# A minibinder for glutaredoxin, variant by variant

The target is glutaredoxin from Actinomycetota.

Target sequence: MANPADLKKEPLVQIYSRQNCHLCQEAEGIVREVIKDLAFRLEIIYIDGDQELERLYGEEVPVTLINGAKHDYFRVDKKRFSEAILRQHQ

Starting binder: GELPEDLDELARRVLDFLRRRYGDDVEMERDSDNRYVFFLGEGDPRVGAVYRSKNEPPRVLLFDRRTGEWTDLREAILRQ

Modelled complex:
Amino acid sequence: MANPADLKKEPLVQIYSRQNCHLCQEAEGIVREVIKDLAFRLEIIYIDGDQELERLYGEEVPVTLINGAKHDYFRVDKKRFSEAILRQHQ
Amino acid sequence: GELPEDLDELARRVLDFLRRRYGDDVEMERDSDNRYVFFLGEGDPRVGAVYRSKNEPPRVLLFDRRTGEWTDLREAILRQ
């Protein structure tokens, strides 16, 4: 049984994404590979049809955030992302 | 001068510009119907983008993923 100190809140990963976006699909795939081995929550936010989100993120999707901070744009590097997740658990 | 309205032609011109300035390792990918992206090489944090929004001229930008800063490249390309 994990003690309460070991139940730290899992990091939240958000990906702002778009339908029919090859780079978005690749970034999502890498993040889904990492979630098999590291604990975090994942939300994928599709900006399609949302005028404000398209204005904010449309030119730079996919945008990956970890706990609300921008982690990467356009791509996700598996090693760099995994290391960033591990830092959140420290 | 003017930059091409055709996205494919514009992207090829941007690729040539980026390769002359940053090296032959620059790679181009058409990510969607309206966007090309350019990666400047292994480990380089910069990403070029050529894209068009509805009813606007195409944009040509260089993004630095480490700083979050955009640079408009249109003038530099027109001058070369």

Every structure and every verdict on binding here comes from prediction, and none from measurement.

## The charges around target Arg75 and Glu59

Problem: With the starting binder as the parent sequence, what does E29S do in the first strand?

Solution: The modelled interface deteriorates sharply. Binder Glu29 forms a salt bridge with target Arg75, although it lies near the like-charged target Glu26. Serine only grazes target Leu23, and the binder shifts, lifting its Phe39 off target Leu23 and its Val47 off target Phe74. The mutation is dropped.

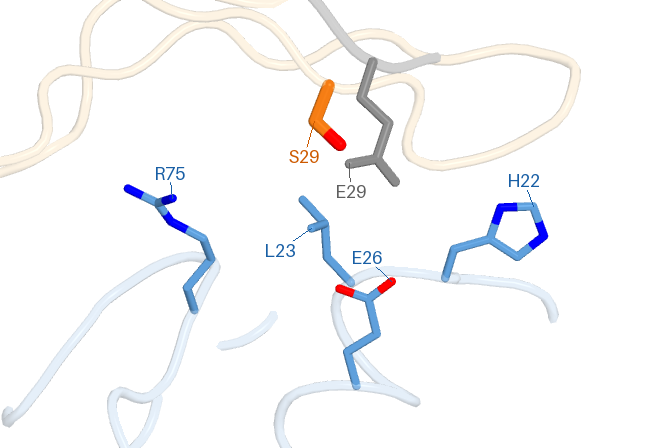
E29S, with the old side chain in gray, the new in orange, and target His22, Leu23, Glu26 and Arg75 in blue. Dashes in these pictures mark polar contacts in a single prediction; only those that persist from model to model count as bonds in the text.

Problem: How does W70K, in the fifth strand, fare?

Solution: It ranks far better and becomes the parent sequence. Tryptophan scarcely reaches target Glu59 and Glu60, whereas lysine forms salt bridges with both. A flexible, positive side chain appears well matched to this acidic loop.

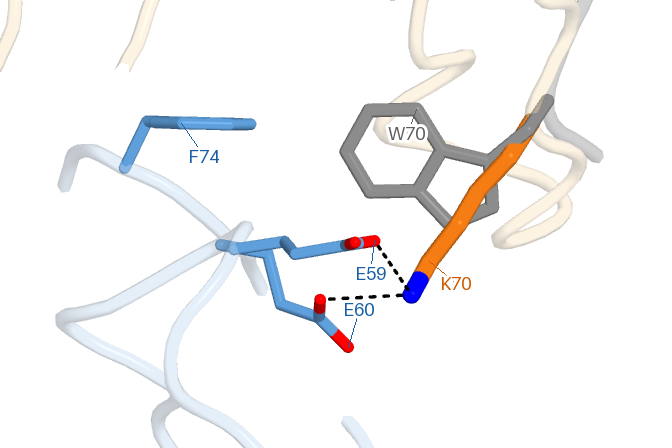
W70K beside target Glu59, Glu60 and Phe74.

Problem: What follows from K70P at the same position?

Solution: The calculation disfavors it, so binder Lys70 stays. Proline gives up both salt bridges and finds no lasting contact. Having no backbone amide hydrogen, it may also suit a strand poorly.

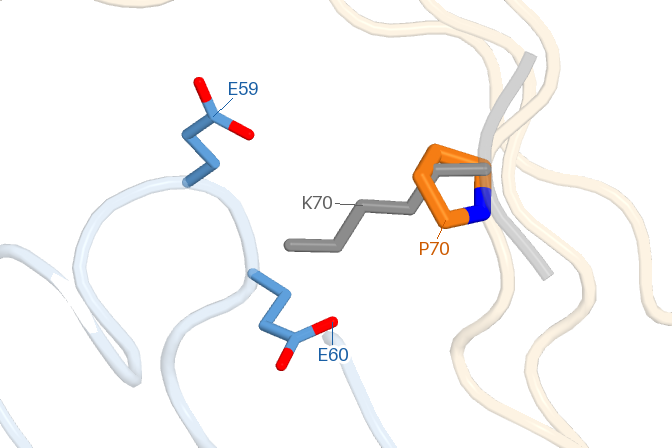
K70P with target Glu59 and Glu60.

Problem: What is the effect of Y51F in the third strand?

Solution: The ranking is essentially unchanged, and the parent sequence keeps Tyr51. Tyrosine brushes target Glu59 and phenylalanine rests against it, so the hydroxyl seems to matter little here.

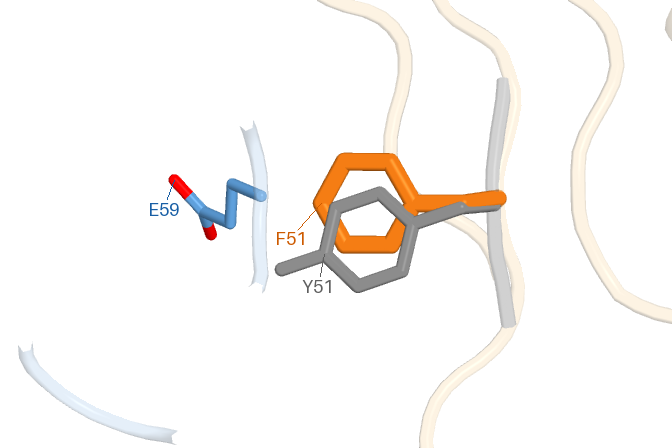
Y51F next to target Glu59.

## The sheet facing target Leu23 and Phe74

Problem: How does R30T/D31V/F39Q, across the first two strands, compare?

Solution: It ranks far worse and is set aside. Binder Asp31 hydrogen-bonds to the backbone of target His22 and Leu23, while valine keeps only the packing against Leu23. Binder Phe39 lies against target Leu23 and Arg75, but glutamine merely skims Arg75. Threonine loses binder Arg30's faint touch on target His22. These losses come together, so their costs cannot be separated.

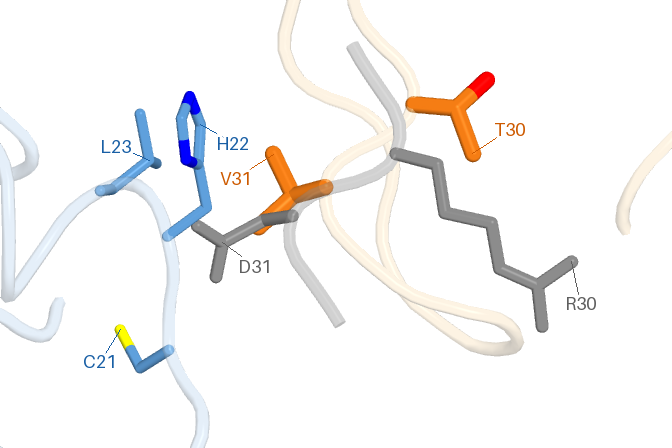
D31V and R30T near target Cys21, His22 and Leu23.

Problem: Back in the first strand, what does E29V do?

Solution: The modelled interface improves, and the mutation is carried forward. Valine lightly touches target Leu23 and Arg75 and removes the charge near target Glu26. Binder Glu27 takes over the salt bridge to target Arg75, and binder Phe39 gains contact with target Phe74. Since serine also removes the charge, valine's advantage may lie in its nonpolar, branched side chain, which suits a strand.

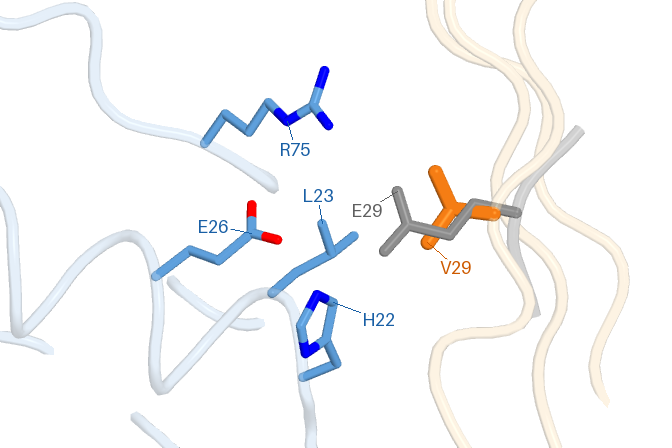
E29V among target His22, Leu23, Glu26 and Arg75.

Problem: Where does V29E/F39Y/Y51F, spanning three strands, rank?

Solution: It ranks worse, and the parent sequence stands. The restored binder Glu29 only brushes target His22 and Leu23, while binder Glu27 loses its salt bridge. Binder Tyr39 trades phenylalanine's packing on target Leu23, Phe74 and Arg75 for a hydrogen bond to Arg75. Binder Phe51 lacks the hydrogen bond that Tyr51 now makes to target Glu59. Reduced nonpolar contact is one plausible cause.

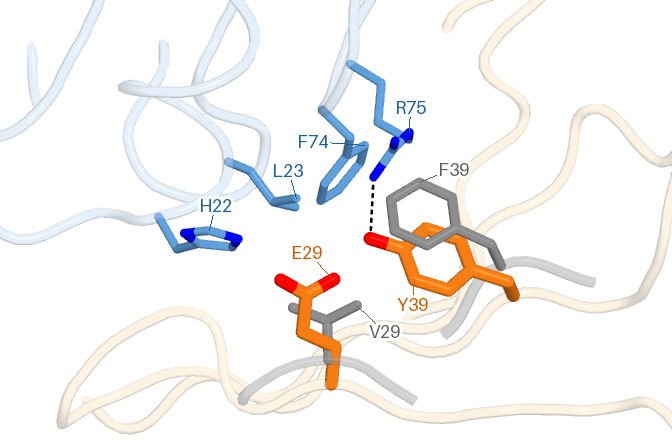
F39Y and V29E with target His22, Leu23, Phe74 and Arg75.

Problem: What comes of A49S/Y51F/S53K, in the third strand and the following loop?

Solution: The variant is favored by the calculation and becomes the parent sequence. Binder Ser49 loses alanine's contact with target Phe74, Phe51 stays against target Glu59 without the hydrogen bond, and Lys53 just reaches that glutamate, which serine does not. These contacts do not readily explain the gain. Extra positive charge near the acidic loop may help, but no variant tests it alone.

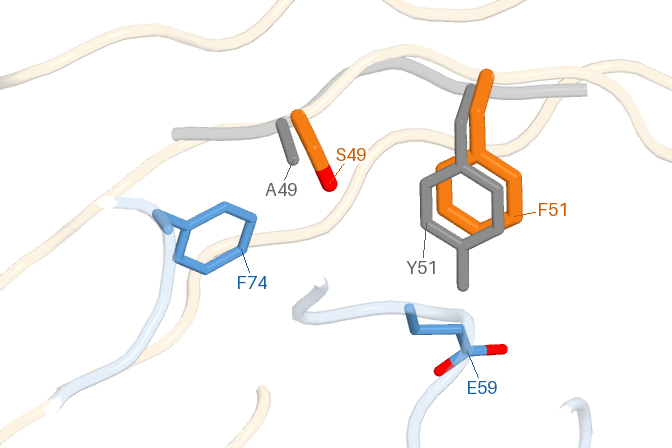
Y51F and A49S beside target Glu59 and Phe74.

## From target Cys21 and Val61 across to Arg75

Problem: How does the first strand respond to D31W?

Solution: The mutation is computed to be strongly unfavorable and is discarded. Tryptophan lies against target Leu23 and Val61 and hydrogen-bonds to the Val61 backbone, while binder Arg35 loses its hold there. Aspartate's bonds to target His22 and Leu23 disappear. Those residues begin a helix, where exposed backbone amides probably prefer a small, negative partner.

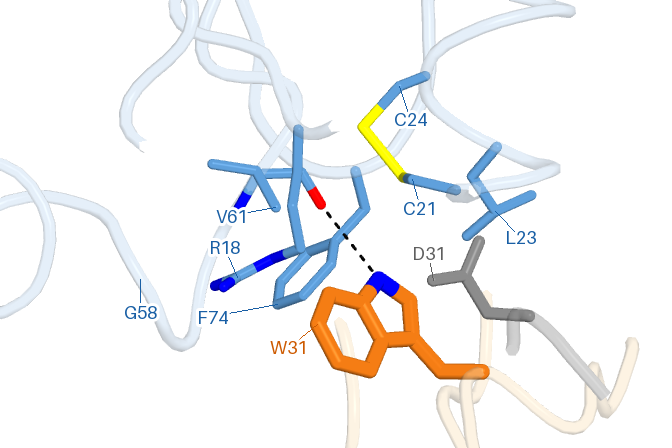
D31W with target residues including Cys21, Leu23 and Val61.

Problem: What happens with S32H/R35F/R65E, in two strands and a loop?

Solution: The modelled interface deteriorates greatly, and none of the mutations is kept. Binder Phe35 settles against target Glu59, giving up arginine's packing and backbone hydrogen bond at target Val61. Binder His32 meets target Arg18, where serine only skims target Asn20 and His22. Binder Glu65 exchanges contact with target Tyr73 for a salt bridge to target Arg75, but sits near the negative target Asp72, and binder Glu27 loses its own bridge. Any of these could contribute.

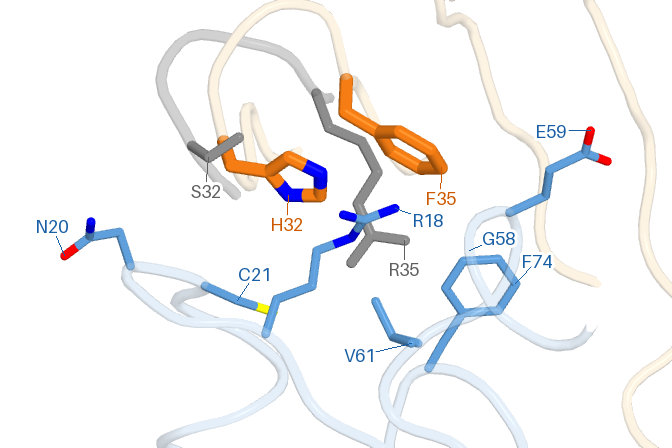
R35F and S32H with target residues including Arg18, Glu59 and Val61.

Problem: How does V47W, in the third strand, compare?

Solution: It ranks far worse, so valine remains. Both side chains contact target Phe74, but tryptophan also leans on target Arg75. Binder Glu27 loses its bridge to that arginine and binder Val29 leaves target Leu23, suggesting that the bulky ring disturbs its neighbors.

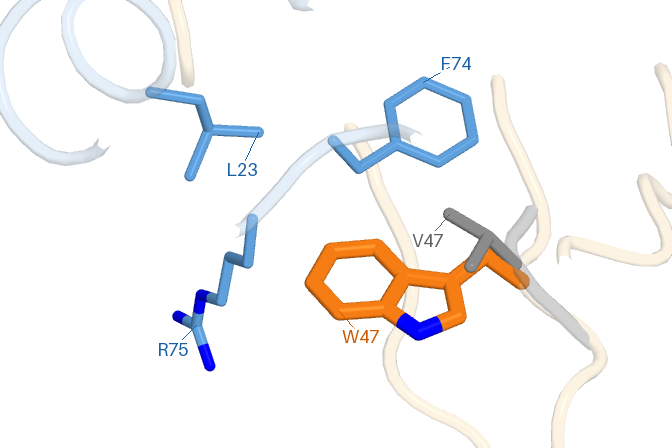
V47W against target Leu23, Phe74 and Arg75.

Problem: What does E27W/R35L/F63R do across the sheet?

Solution: The calculation heavily disfavors it, leaving the parent sequence in place. Binder Trp27 cannot form the salt bridge to target Arg75, and binder Leu35 contacts target Glu59 instead of Val61. Binder Arg63 gains a salt bridge to target Glu60 but loses phenylalanine's contact with target Phe74. Binder Asp31 also loses its bonds to target His22. The new charge pair apparently cannot offset so much disruption.

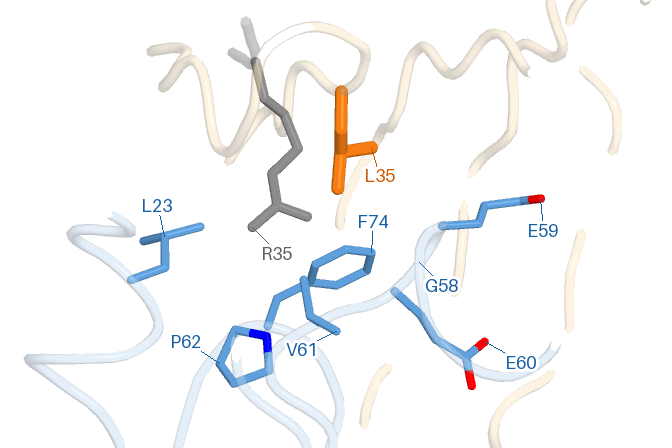
R35L with target residues including Glu59, Glu60 and Val61.

Problem: And R30N/D31R/V37L, in the first two strands?

Solution: This variant ranks far worse and is dropped. Binder Arg31 abandons the helix for target Val61 and approaches the positive target Arg18. Binder Leu37 keeps valine's contact with target Phe74 but not Leu23, and binder Asn30 loses the light touch on target His22. The whole binder shifts. Losing aspartate likely contributes, as other changes at that position suggest.

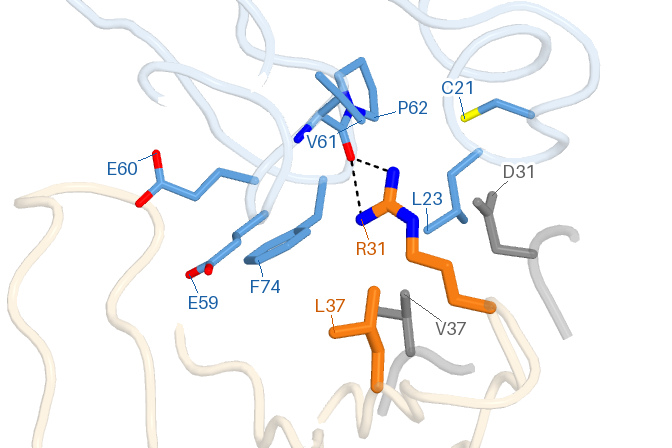
D31R and V37L with target residues including Leu23, Val61 and Phe74.

## The target strand at Tyr73 and the helix at His22

Problem: What is the result of V47K in the third strand?

Solution: It is computed to be very unfavorable and is not retained. Lysine still contacts target Phe74 and adds a salt bridge to target Asp72, yet binder Val29 again leaves target Leu23. Together with the tryptophan variant, this suggests that the position needs a compact, nonpolar residue.

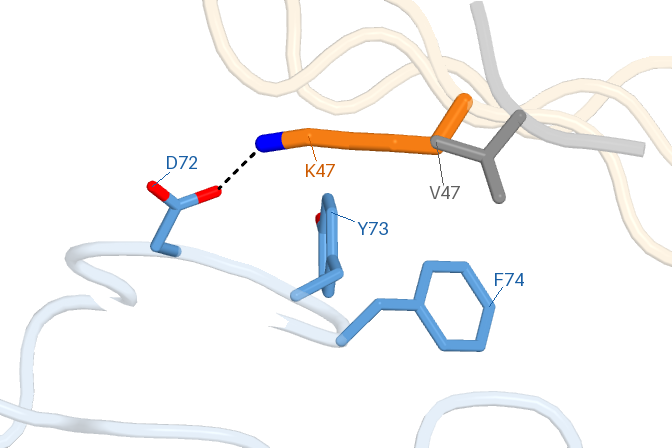
V47K beside target Asp72, Tyr73 and Phe74.

Problem: How does the loop mutation R65Y fare?

Solution: The modelled interface deteriorates, so arginine stays. Either side chain rests on target Tyr73, and binder Lys70 even gains packing against target Glu60. The contacts leave this outcome unexplained.

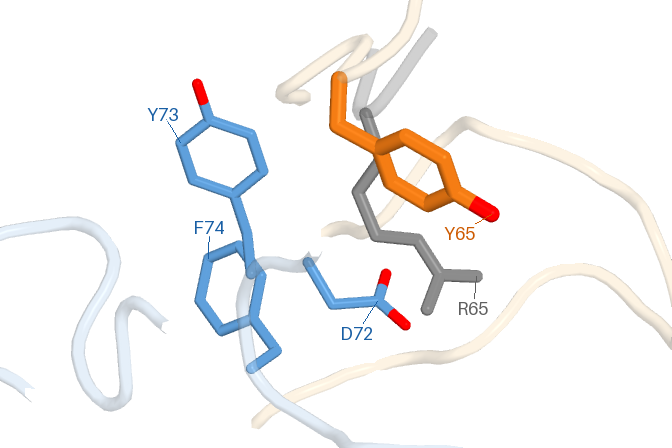
R65Y near target Asp72, Tyr73 and Phe74.

Problem: What does D31G do in the first strand?

Solution: It is strongly disfavored by the calculation, and aspartate is kept. Glycine preserves the backbone-to-backbone hydrogen bond with target His22, but loses the side-chain bonds to target His22 and Leu23 and the packing against target Cys21 and Leu23. Backbone pairing alone thus seems insufficient.

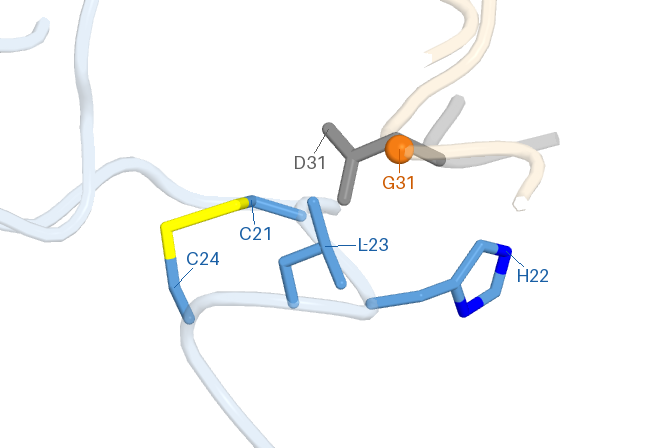
D31G with target Cys21, His22, Leu23 and Cys24.

## The whole interface

The best design carries E29V/A49S/Y51F/S53K/W70K. It ranks far better than the start, and its interface is predicted with confidence.

Final binder: GELPEDLDELARRVLDFLRRRYGDDVEMVRDSDNRYVFFLGEGDPRVGSVFRKKNEPPRVLLFDRRTGEKTDLREAILRQ

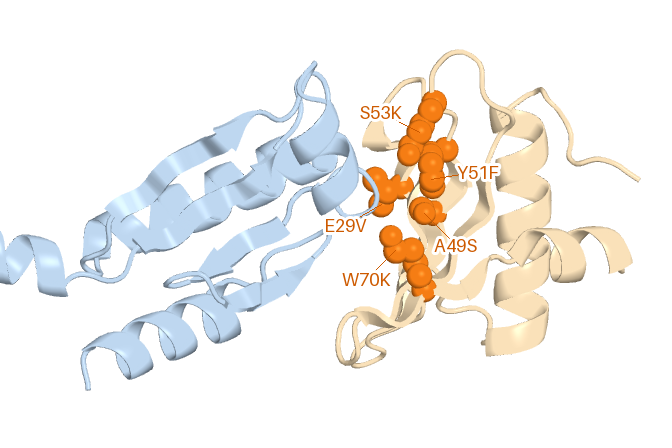
The final complex, with the target in pale blue, the binder in pale orange, and side chains that differ from the start as orange spheres.

The predictions favor a binder with Asp31 bonded to the backbone of target His22 and Leu23, and a nonpolar face of Val29, Val37, Phe39, Val47 and Phe63 covering target Leu23, Tyr73 and Phe74. Around that face they favor complementary charges: binder Lys70 against target Glu59 and Glu60, accompanied by binder Arg59 at target Glu59 and binder Glu27 at target Arg75. Binder Arg35 holds the backbone of target Val61, although it, like binder Glu27, Phe39 and Phe63, is changed only in combinations.

On the binder, the predictions argue against replacing Asp31, and against serine at 29, long or bulky residues at 47, tyrosine at 65 and proline at 70. An added salt bridge is not expected to help when it comes at the cost of existing packing.